The starting design is a 74-residue minibinder that lays its second and third helices against a mostly helical patch of its target, the pentacotripeptide-repeat region of a PRORP domain-containing protein from Selaginella moellendorffii.

Target sequence: MEILRSQLRDLGRPDAQTLVAALKACGSVGALKDGKAIHGELCRFGWETSTPALVTCLVSFYAGCGGSGMADAQLVFDSGTRPGLITWNALVAGYGCQGEAVRGLEMFWLMVEQGVVPDGATFVSLLAACNHAGLVDECDRLWSVMVFRFGIRPSMNHYQCVTNALNRASKAMQ

Starting binder sequence: MVSRVRSMGKKEAKEYVKRELEKFIKKAKRFGRKIKRLFAEYGDNVPDEEQEKLFKELMALLKLFKEIEEAAAV

Computed backbone of the complex, before any changes:
């Protein structure tokens, strides 16, 4: 991280590929503070942080860090126009990991409303979030949507998410 | 299930729901082991026929849990 910061300062105005690599490195180690600093450098050098490539990179970074980073993930996401599948998945997964399953579901339905086609990873994130929250009815609905609306073949992870949710919910009723 | 519980006294209904829930938990655990076995055998290539059987069994489990949950709310 120190070497990367030094390179950014020395290079003046690095290109987007260099900044994306820097953010990916920060994300891999959960360095929220360092990634926020890179985000600030993007703004100081005049890069349009609302461009699709930078929105995807920044949302993925902040949502992957979680915690206080989720507010920044949402702000960056809102600043972009027509985010793609990777960006939507990152936001949904981030909310799920924070225990905000309802917010993750809200973002999922917005994703569908805007015509972005979900994939298997989308549903793993949603089912995992609902499993953690014990929301069996939502797991049922999501499963039906995944299979019948979007034609996605269930994986072991999908089955485990739903069966774990059922086990947790049934034990809570005991 | 709900109609049966409505014809019972409160203590009787609570014991009936408890027994049905215990049966459900055993069924769900068996299904979980079946999932693990099939995906260990086939990996990502579980045949369509087996996937359809898994799906039907999962839907039956979800329906049964919903019925138990509704009966418990009575």
């Amino acid at each position: 991280m120190e070497i990367l910061r030094s390179q950014l300062r020395d290079l003046g105005r690095p290109d987007a590929q260099t900044l994306v690599a820097a953010l990916k490195a920060c994300g891999s180690v959960g360095a929220l503070k360092d990634g926020k600093a890179i985000h600030g450098e993007l703004c100081r050098f005049g890069w349009e942080t609302s461009t699709p490539a930078l929105v995807t990179c920044l949302v993925s970074f902040y949502a992957g860090c979680g915690g206080s980073g989720m507010a920044d993930a949402q702000l960056v996401f809102d600043s972009g126009t027509r985010p793609g599948l990777i960006t939507w998945n990152a936001l949904v997964a981030g909310y799920g990991c924070q225990g905000e399953a309802v917010r993750g579901l809200e973002m999922f339905w917005l994703m569908v409303e805007q015509g972005v086609v979900p994939d298997g990873a989308t549903f793993v994130s949603l089912l995992a979030a609902c499993n953690h929250a014990g929301l069996v009815d939502e797991c049922d609905r999501l499963w039906s949507v995944m299979v019948f609306r979007f034609g996605i073949r269930p994986s072991m992870n999908h089955y485990q998410c739903v069966t774990n949710a059922l086990n947790r919910a049934s034990k809570a009723m005991q | 299930m709900v109609s049966r519980v409505r014809s019972m006294g409160k203590k009787e209904a609570k014991e009936y729901v408890k027994r049905e829930l215990e049966k459900f938990i055993k069924k769900a655990k068996r299904f979980g082991r079946k999932i693990k076995r099939l995906f260990a055998e086939y990996g990502d290539n579980v045949p369509d026929e087996e996937q359809e059987k898994l799906f039907k069994e999962l839907m039956a489990l979800l329906k049964l849990f919903k019925e138990i949950e509704e009966a418990a709310a009575v």

All structures and binding effects here are computed, not measured, and may be mistaken.

Along binder helix 2, Leu21, Phe24 and Ile25 gather around target Ser170, while Phe31, Ile35 and Phe39 meet target Tyr159. From helix 3, Phe55, Leu58 and Met59 rest against target Trp143, and Leu62 and Phe65 cover target Val136 and Leu166. Binder Asp48 and Lys66 form salt bridges with target Arg153 and Asp137, respectively. Each variant is built on, and compared with, the best design so far, called the template.

Q: What does F24L/F39P/D48E/I68M do to the starting design?

A: The combination is predicted to be very harmful, and no reliable binding pose emerges. In the template, Phe24 touches target Leu166 and Ser170, Phe39 touches Ser155, Met156 and Tyr159, Asp48 pairs with Arg153, and Ile68 grazes Met173. Proline could disrupt helix 2, but the four mutations cannot be judged separately.

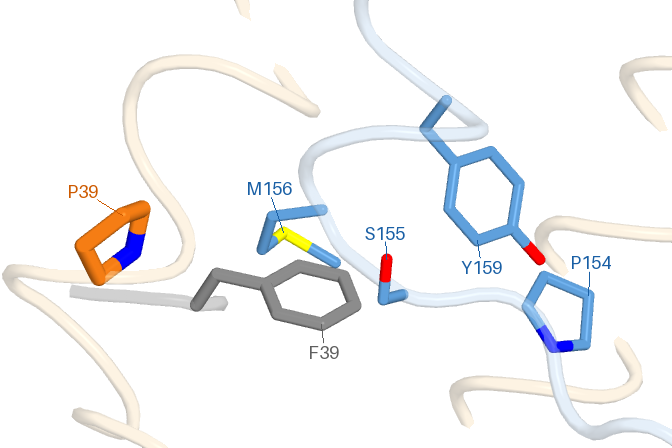
F39P beside target Pro154, Ser155, Met156 and Tyr159, with the old side chain gray, the new one orange and target residues blue. These views use one predicted model apiece and draw its polar contacts as dashes; the discussion ignores those that don't recur across predictions.

Q: How does V46P, in the loop between binder helices 2 and 3, fare?

A: It is predicted to be harmless but no gain, so the template stays. Valine and proline both make a backbone hydrogen bond with target Arg153, which may explain why the side chain matters little.

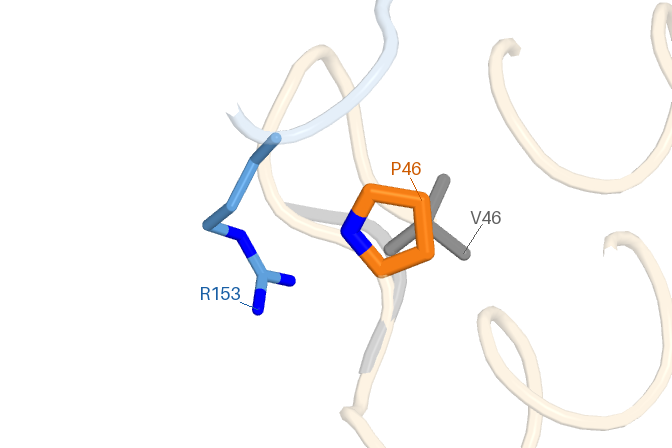
V46P next to target Arg153.

Q: What happens with L21R in helix 2?

A: A harmful effect is predicted. Leu21 lies against target Ser170, Met173 and Gln174, whereas arginine keeps only Met173. Binder Phe24 and Phe31 rearrange their contacts, and Gln51 loses its hydrogen bond to target Tyr159. A compact nonpolar side chain seems to fit here better than a long, charged one.

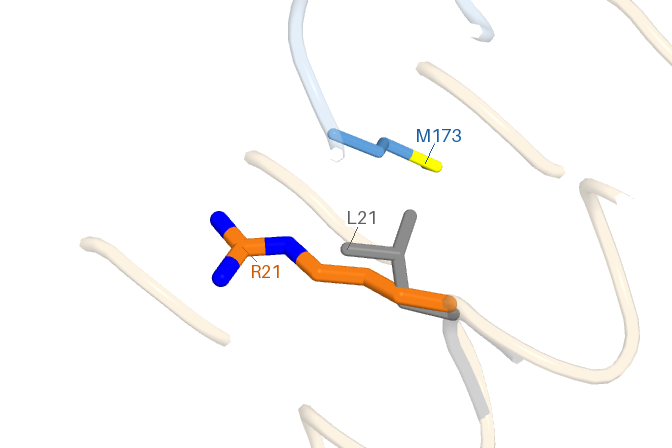
L21R near target Met173, with the old binder overlaid on the new pose.

Q: And Q51R in helix 3?

A: This mutation is predicted to be helpful and enters the template. Gln51 hydrogen-bonds to target Tyr159 and the backbone of Pro154. Arginine keeps the Pro154 bond and lies against target Arg153. The added contact may outweigh the cost of bringing two positive charges together.

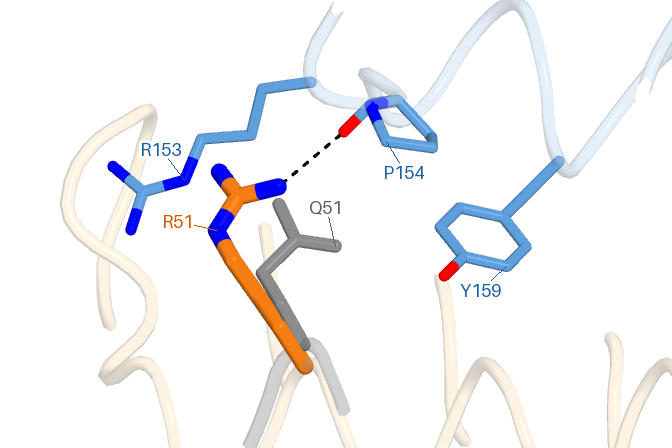
Q51R among target Arg153, Pro154 and Tyr159.

Q: What is the effect of F39L in helix 2?

A: The prediction is that it helps, and Leu39 is carried forward. Phenylalanine spans target Ser155, Met156 and Tyr159, while leucine touches only Met156. However, binder Val46 and Leu54 now also reach Met156, and Ile35 reaches target Gln160, although Arg51 and Phe55 lose their packing against Arg153 and Phe148. The smaller side chain may let its neighbours settle around the methionine.

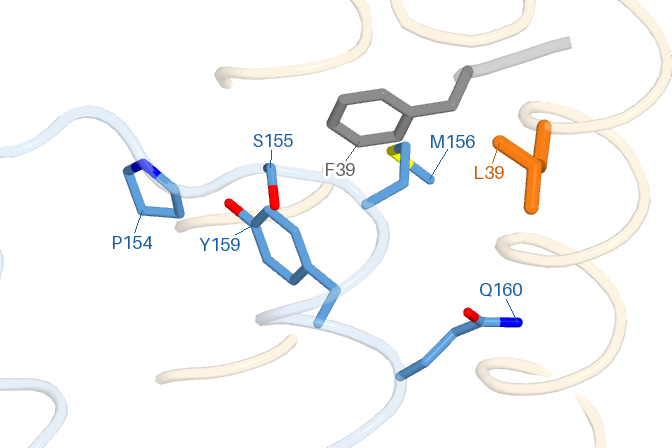
F39L with target Ser155, Met156, Tyr159 and Gln160.

Q: What comes of V5A/F31H/D48E/E69R?

A: Together they are predicted to be helpful, and all four join the template. In helix 3, Glu69 sits near the like charge of target Asp137; Arg69 forms a salt bridge with it and still touches Met173. Binder His31 keeps phenylalanine's contact with target Thr163 but not Tyr159, Glu48 preserves the Arg153 bridge, and position 5 in helix 1 has no lasting target contact either way. Turning repulsion into attraction is a plausible explanation, though this variant does not isolate it.

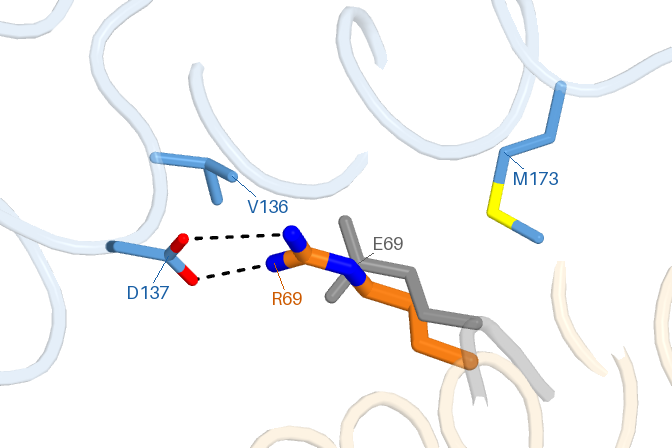
E69R beside target Val136, Asp137 and Met173.

Q: How does H31L in helix 2 compare?

A: It is predicted to be neutral, and His31 stays. Both side chains rest on target Thr163, which appears to accept a polar or nonpolar partner. A new backbone hydrogen bond between binder Ala28 and target Asn167 brings no evident benefit.

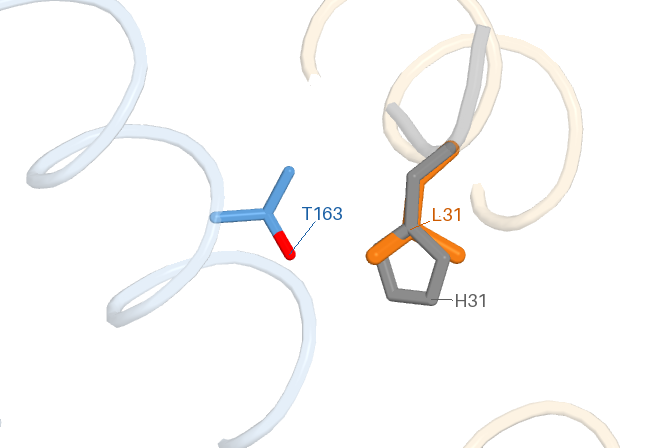
H31L against target Thr163.

Q: What about L62E in helix 3?

A: Severe harm is predicted. Leu62 nestles among target Asp140, Trp143, Val162 and Leu166, and with glutamate the binder cannot be placed with confidence. Burying a negative charge among nonpolar groups, next to an aspartate, is probably too costly.

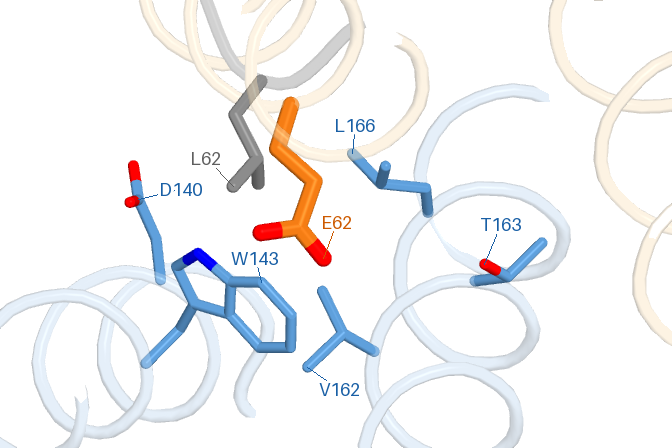
L62E overlaid on the earlier pose, among target Asp140, Trp143, Val162 and Leu166.

Q: What follows from L38V/L39I/M59I/K66R?

A: The set is predicted to be very harmful. Binder positions 38 and 39 still touch target Met156, and position 66 keeps the salt bridge that the template now makes with Asp140. Ile59 retains methionine's contact with target Phe148 but loses Trp143, and binder Leu62 loses Val162. Thinner packing and three new beta-branched residues, which suit helices less well, may contribute, but these modest contact changes do not fully explain so large a drop.

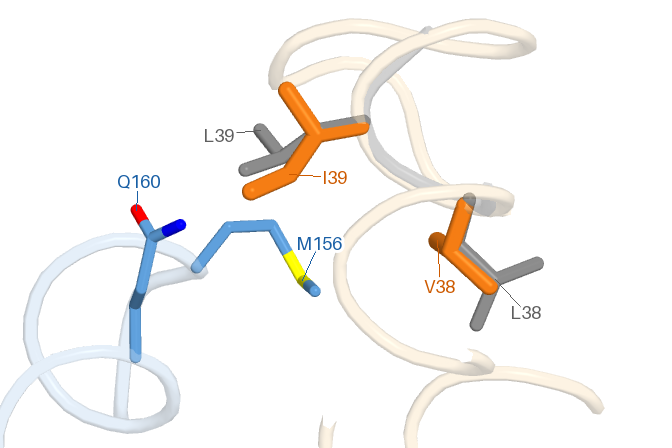
L38V/L39I near target Met156 and Gln160.

Q: How does F24K/E48D/F55Y/I68L turn out?

A: It is predicted to be highly harmful, leaving no dependable pose. Lys24 puts a charge where phenylalanine meets target Leu166 and Ser170, and Tyr55 adds a hydroxyl to a ring lying on Trp143 and Val147. Either could upset nonpolar packing. Their effects cannot be separated from those of shortening the acid paired with target Arg153 or reshaping the side chain that skims Met173.

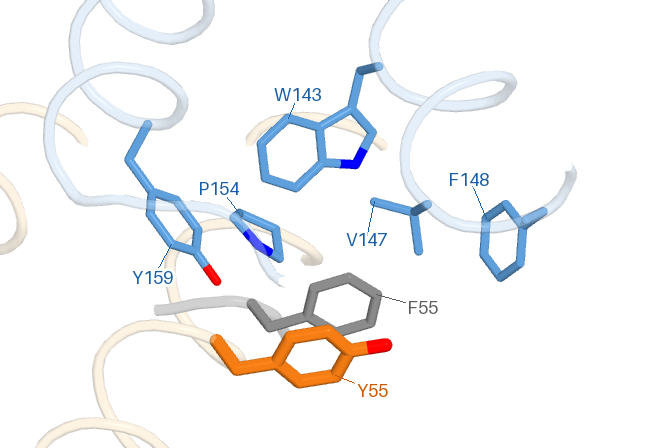
F55Y overlaid on the earlier pose, near target Trp143, Val147, Phe148 and Tyr159.

Q: What does I68D in helix 3 do?

A: The predicted effect is very harmful, with no trustworthy pose. Ile68 only brushes target Met173, so its contacts do not explain this. Aspartate might destabilize the helix or the binder's own packing.

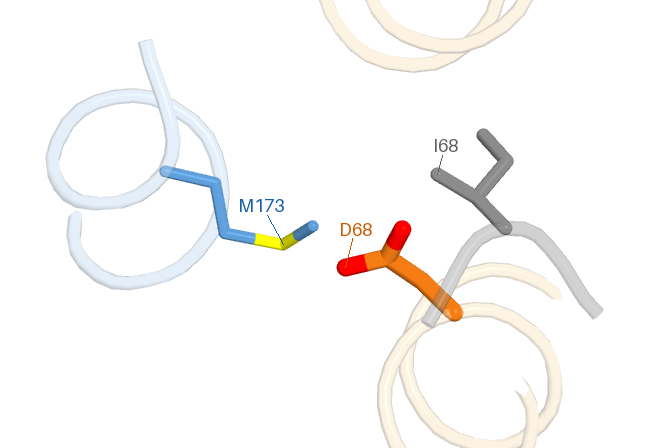
I68D overlaid on the earlier pose, beside target Met173.

Q: Where does L39F/V46T/R51N/F55I leave the design?

A: Overall it is predicted to be harmless, without displacing the template. Phe39 adds target Ser155 and Tyr159 to its Met156 contact, and Thr46 trades Met156 for a backbone hydrogen bond with Arg153. Asn51 bonds to target Tyr159 instead of Pro154, while Ile55 keeps Val147 and reaches Pro154 but leaves Trp143 and Tyr159. Helix 2 also gains and loses contacts elsewhere. The changes may offset one another, so none is shown to be neutral alone.

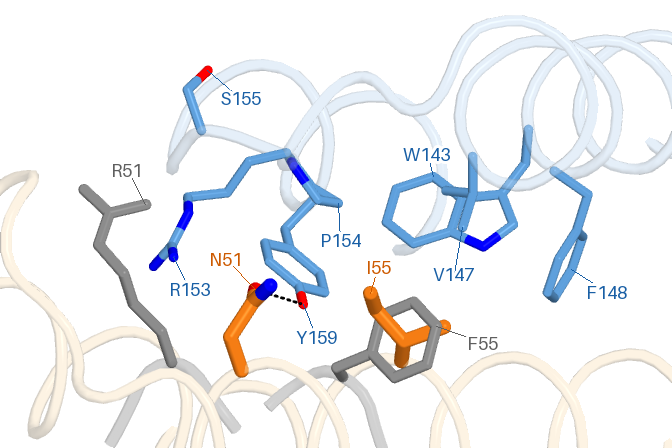
R51N/F55I with target Trp143, Val147, Arg153, Pro154 and Tyr159.

Q: What is the result of F55P in helix 3?

A: Proline here is predicted to be very harmful. Phe55 lies on target Trp143 and Val147 and makes a backbone hydrogen bond with Tyr159; Pro55 holds no steady contact. The binder shifts, and its Leu21 and Ile25 lose target Ser170. Losing the ring and distorting the helix probably both matter.

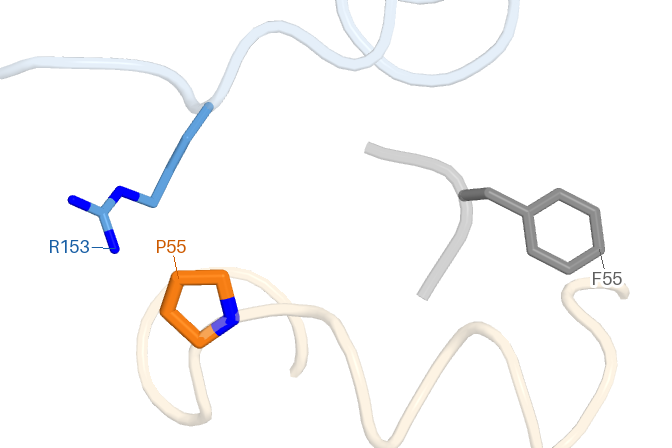
F55P and target Arg153, with the old binder overlaid on the new pose.

Q: How does the design respond to R69H in helix 3?

A: The change is predicted to be harmful. Histidine still touches target Met173 but loses the salt bridge to Asp137, and binder Leu62 slips off Val162. Because histidine is shorter and mostly uncharged, this supports the idea that Arg69 contributes through its reach and charge.

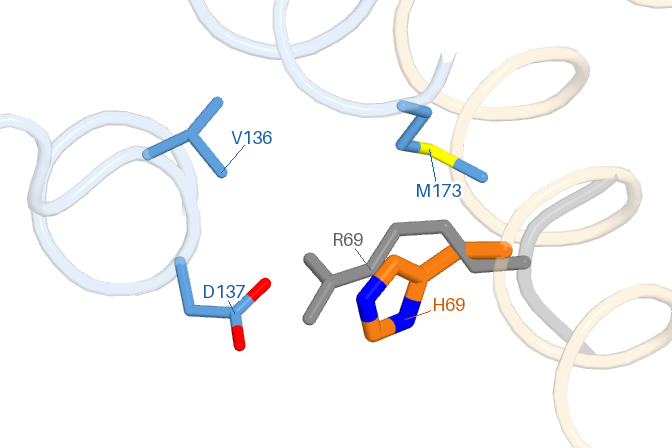
R69H beside target Val136, Asp137 and Met173.

Q: What happens with K29L/I35V/L58M/M59W?

A: This variant is predicted to be strongly harmful and has no convincing pose. In the template, Lys29 makes a backbone hydrogen bond with target Asn167, Ile35 touches Met156, Tyr159, Gln160 and Thr163, and Leu58 and Met59 both meet Trp143. Valine might leave a gap and tryptophan might crowd the interface, but no single cause can be assigned.

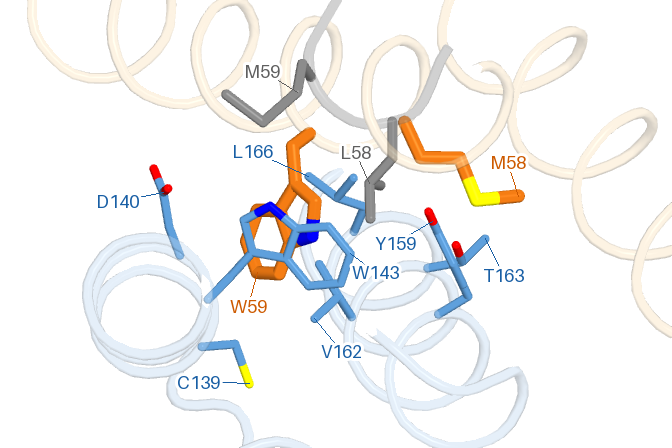
L58M/M59W overlaid on the earlier pose, near target Asp140, Trp143, Tyr159 and Val162.

Q: And F55K in helix 3?

A: A very harmful outcome is predicted. Lysine still touches target Trp143 and forms a salt bridge with Asp140, but the Val147 and Tyr159 contacts are gone and the binder sits differently. The new charge pair apparently cannot replace nonpolar packing here.

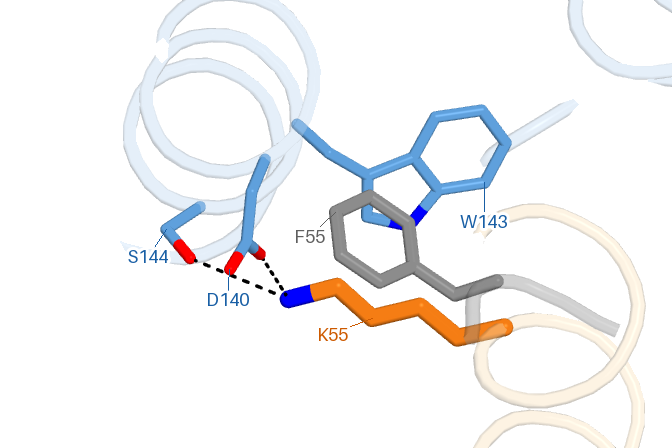
F55K with target Asp140, Trp143 and Ser144, the old binder overlaid on the new pose.

Q: What does V46A in the loop do?

A: It is predicted to be harmless, and the template keeps valine. Alanine hardly reaches target Met156, which valine rests against, and binder Ile35 also loses that contact. This part of the packing around Met156 seems dispensable.

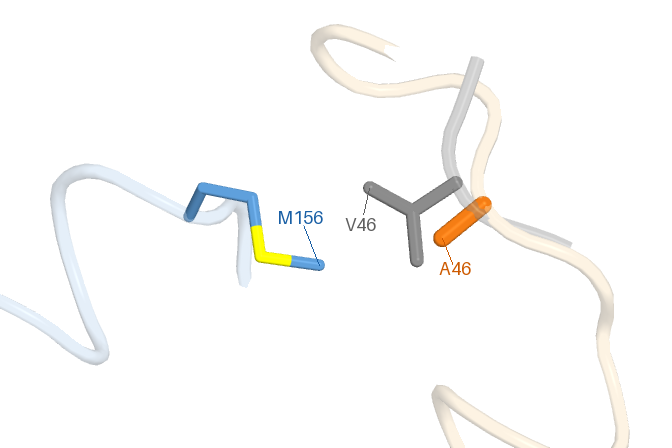
V46A near target Met156.

Q: How does K29L in helix 2 fare alone?

A: It is predicted to be very harmful, and no reliable pose is found. Lys29 bonds to target Asn167 through its backbone, which leucine could also do, so the contacts leave the result unexplained. This mutation alone could account for the harm predicted for K29L/I35V/L58M/M59W.

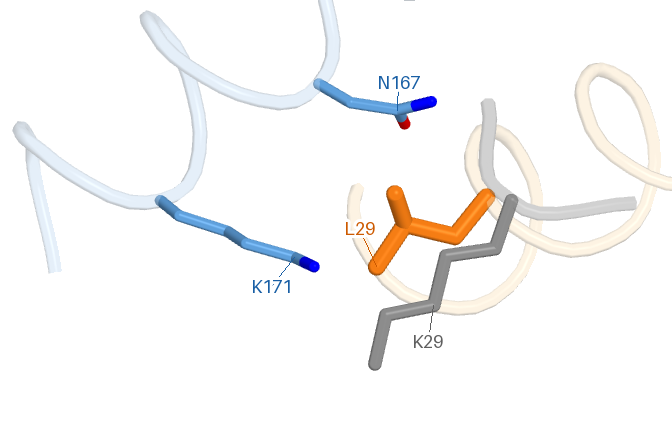
K29L overlaid on the earlier pose, beside target Asn167 and Lys171.

The best design overall carries V5A/F31H/F39L/D48E/Q51R/E69R. It is predicted to be far better than the starting design, and its interface is modelled with confidence.

Final binder sequence: MVSRARSMGKKEAKEYVKRELEKFIKKAKRHGRKIKRLLAEYGDNVPEEEREKLFKELMALLKLFKEIREAAAV

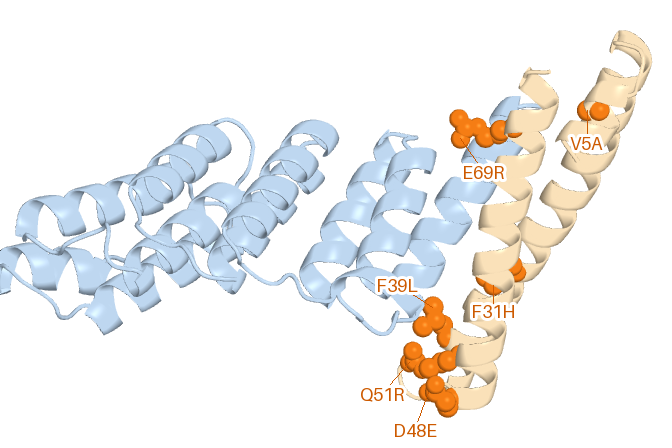
The final complex, with the target pale blue, the binder pale orange and side chains that differ from the start as orange spheres.

Against this target, the predictions favor a nonpolar core with charged partners at its edges. On binder helix 3, Phe55, Leu58, Met59, Leu62 and Phe65 cover the target surface around Trp143, Val162 and Leu166. On helix 2, Leu21, Phe24 and Ile25 supply nonpolar contact around target Ser170, Ile35 meets Tyr159, and leucine is preferred to phenylalanine at position 39, beside Met156.

At the edges, the favored binder has arginine at 69 to reach target Asp137, arginine at 51 beside Pro154, lysine at 66 facing Asp140, and an acid at 48 facing Arg153. Binder positions 31 and 46 allow some variety. The predictions argue against charge at binder positions 21, 55, 62 and 68, and against proline within the contacting helices. They also favor keeping Lys29 and Ile68, even though their side chains show little contact with the target.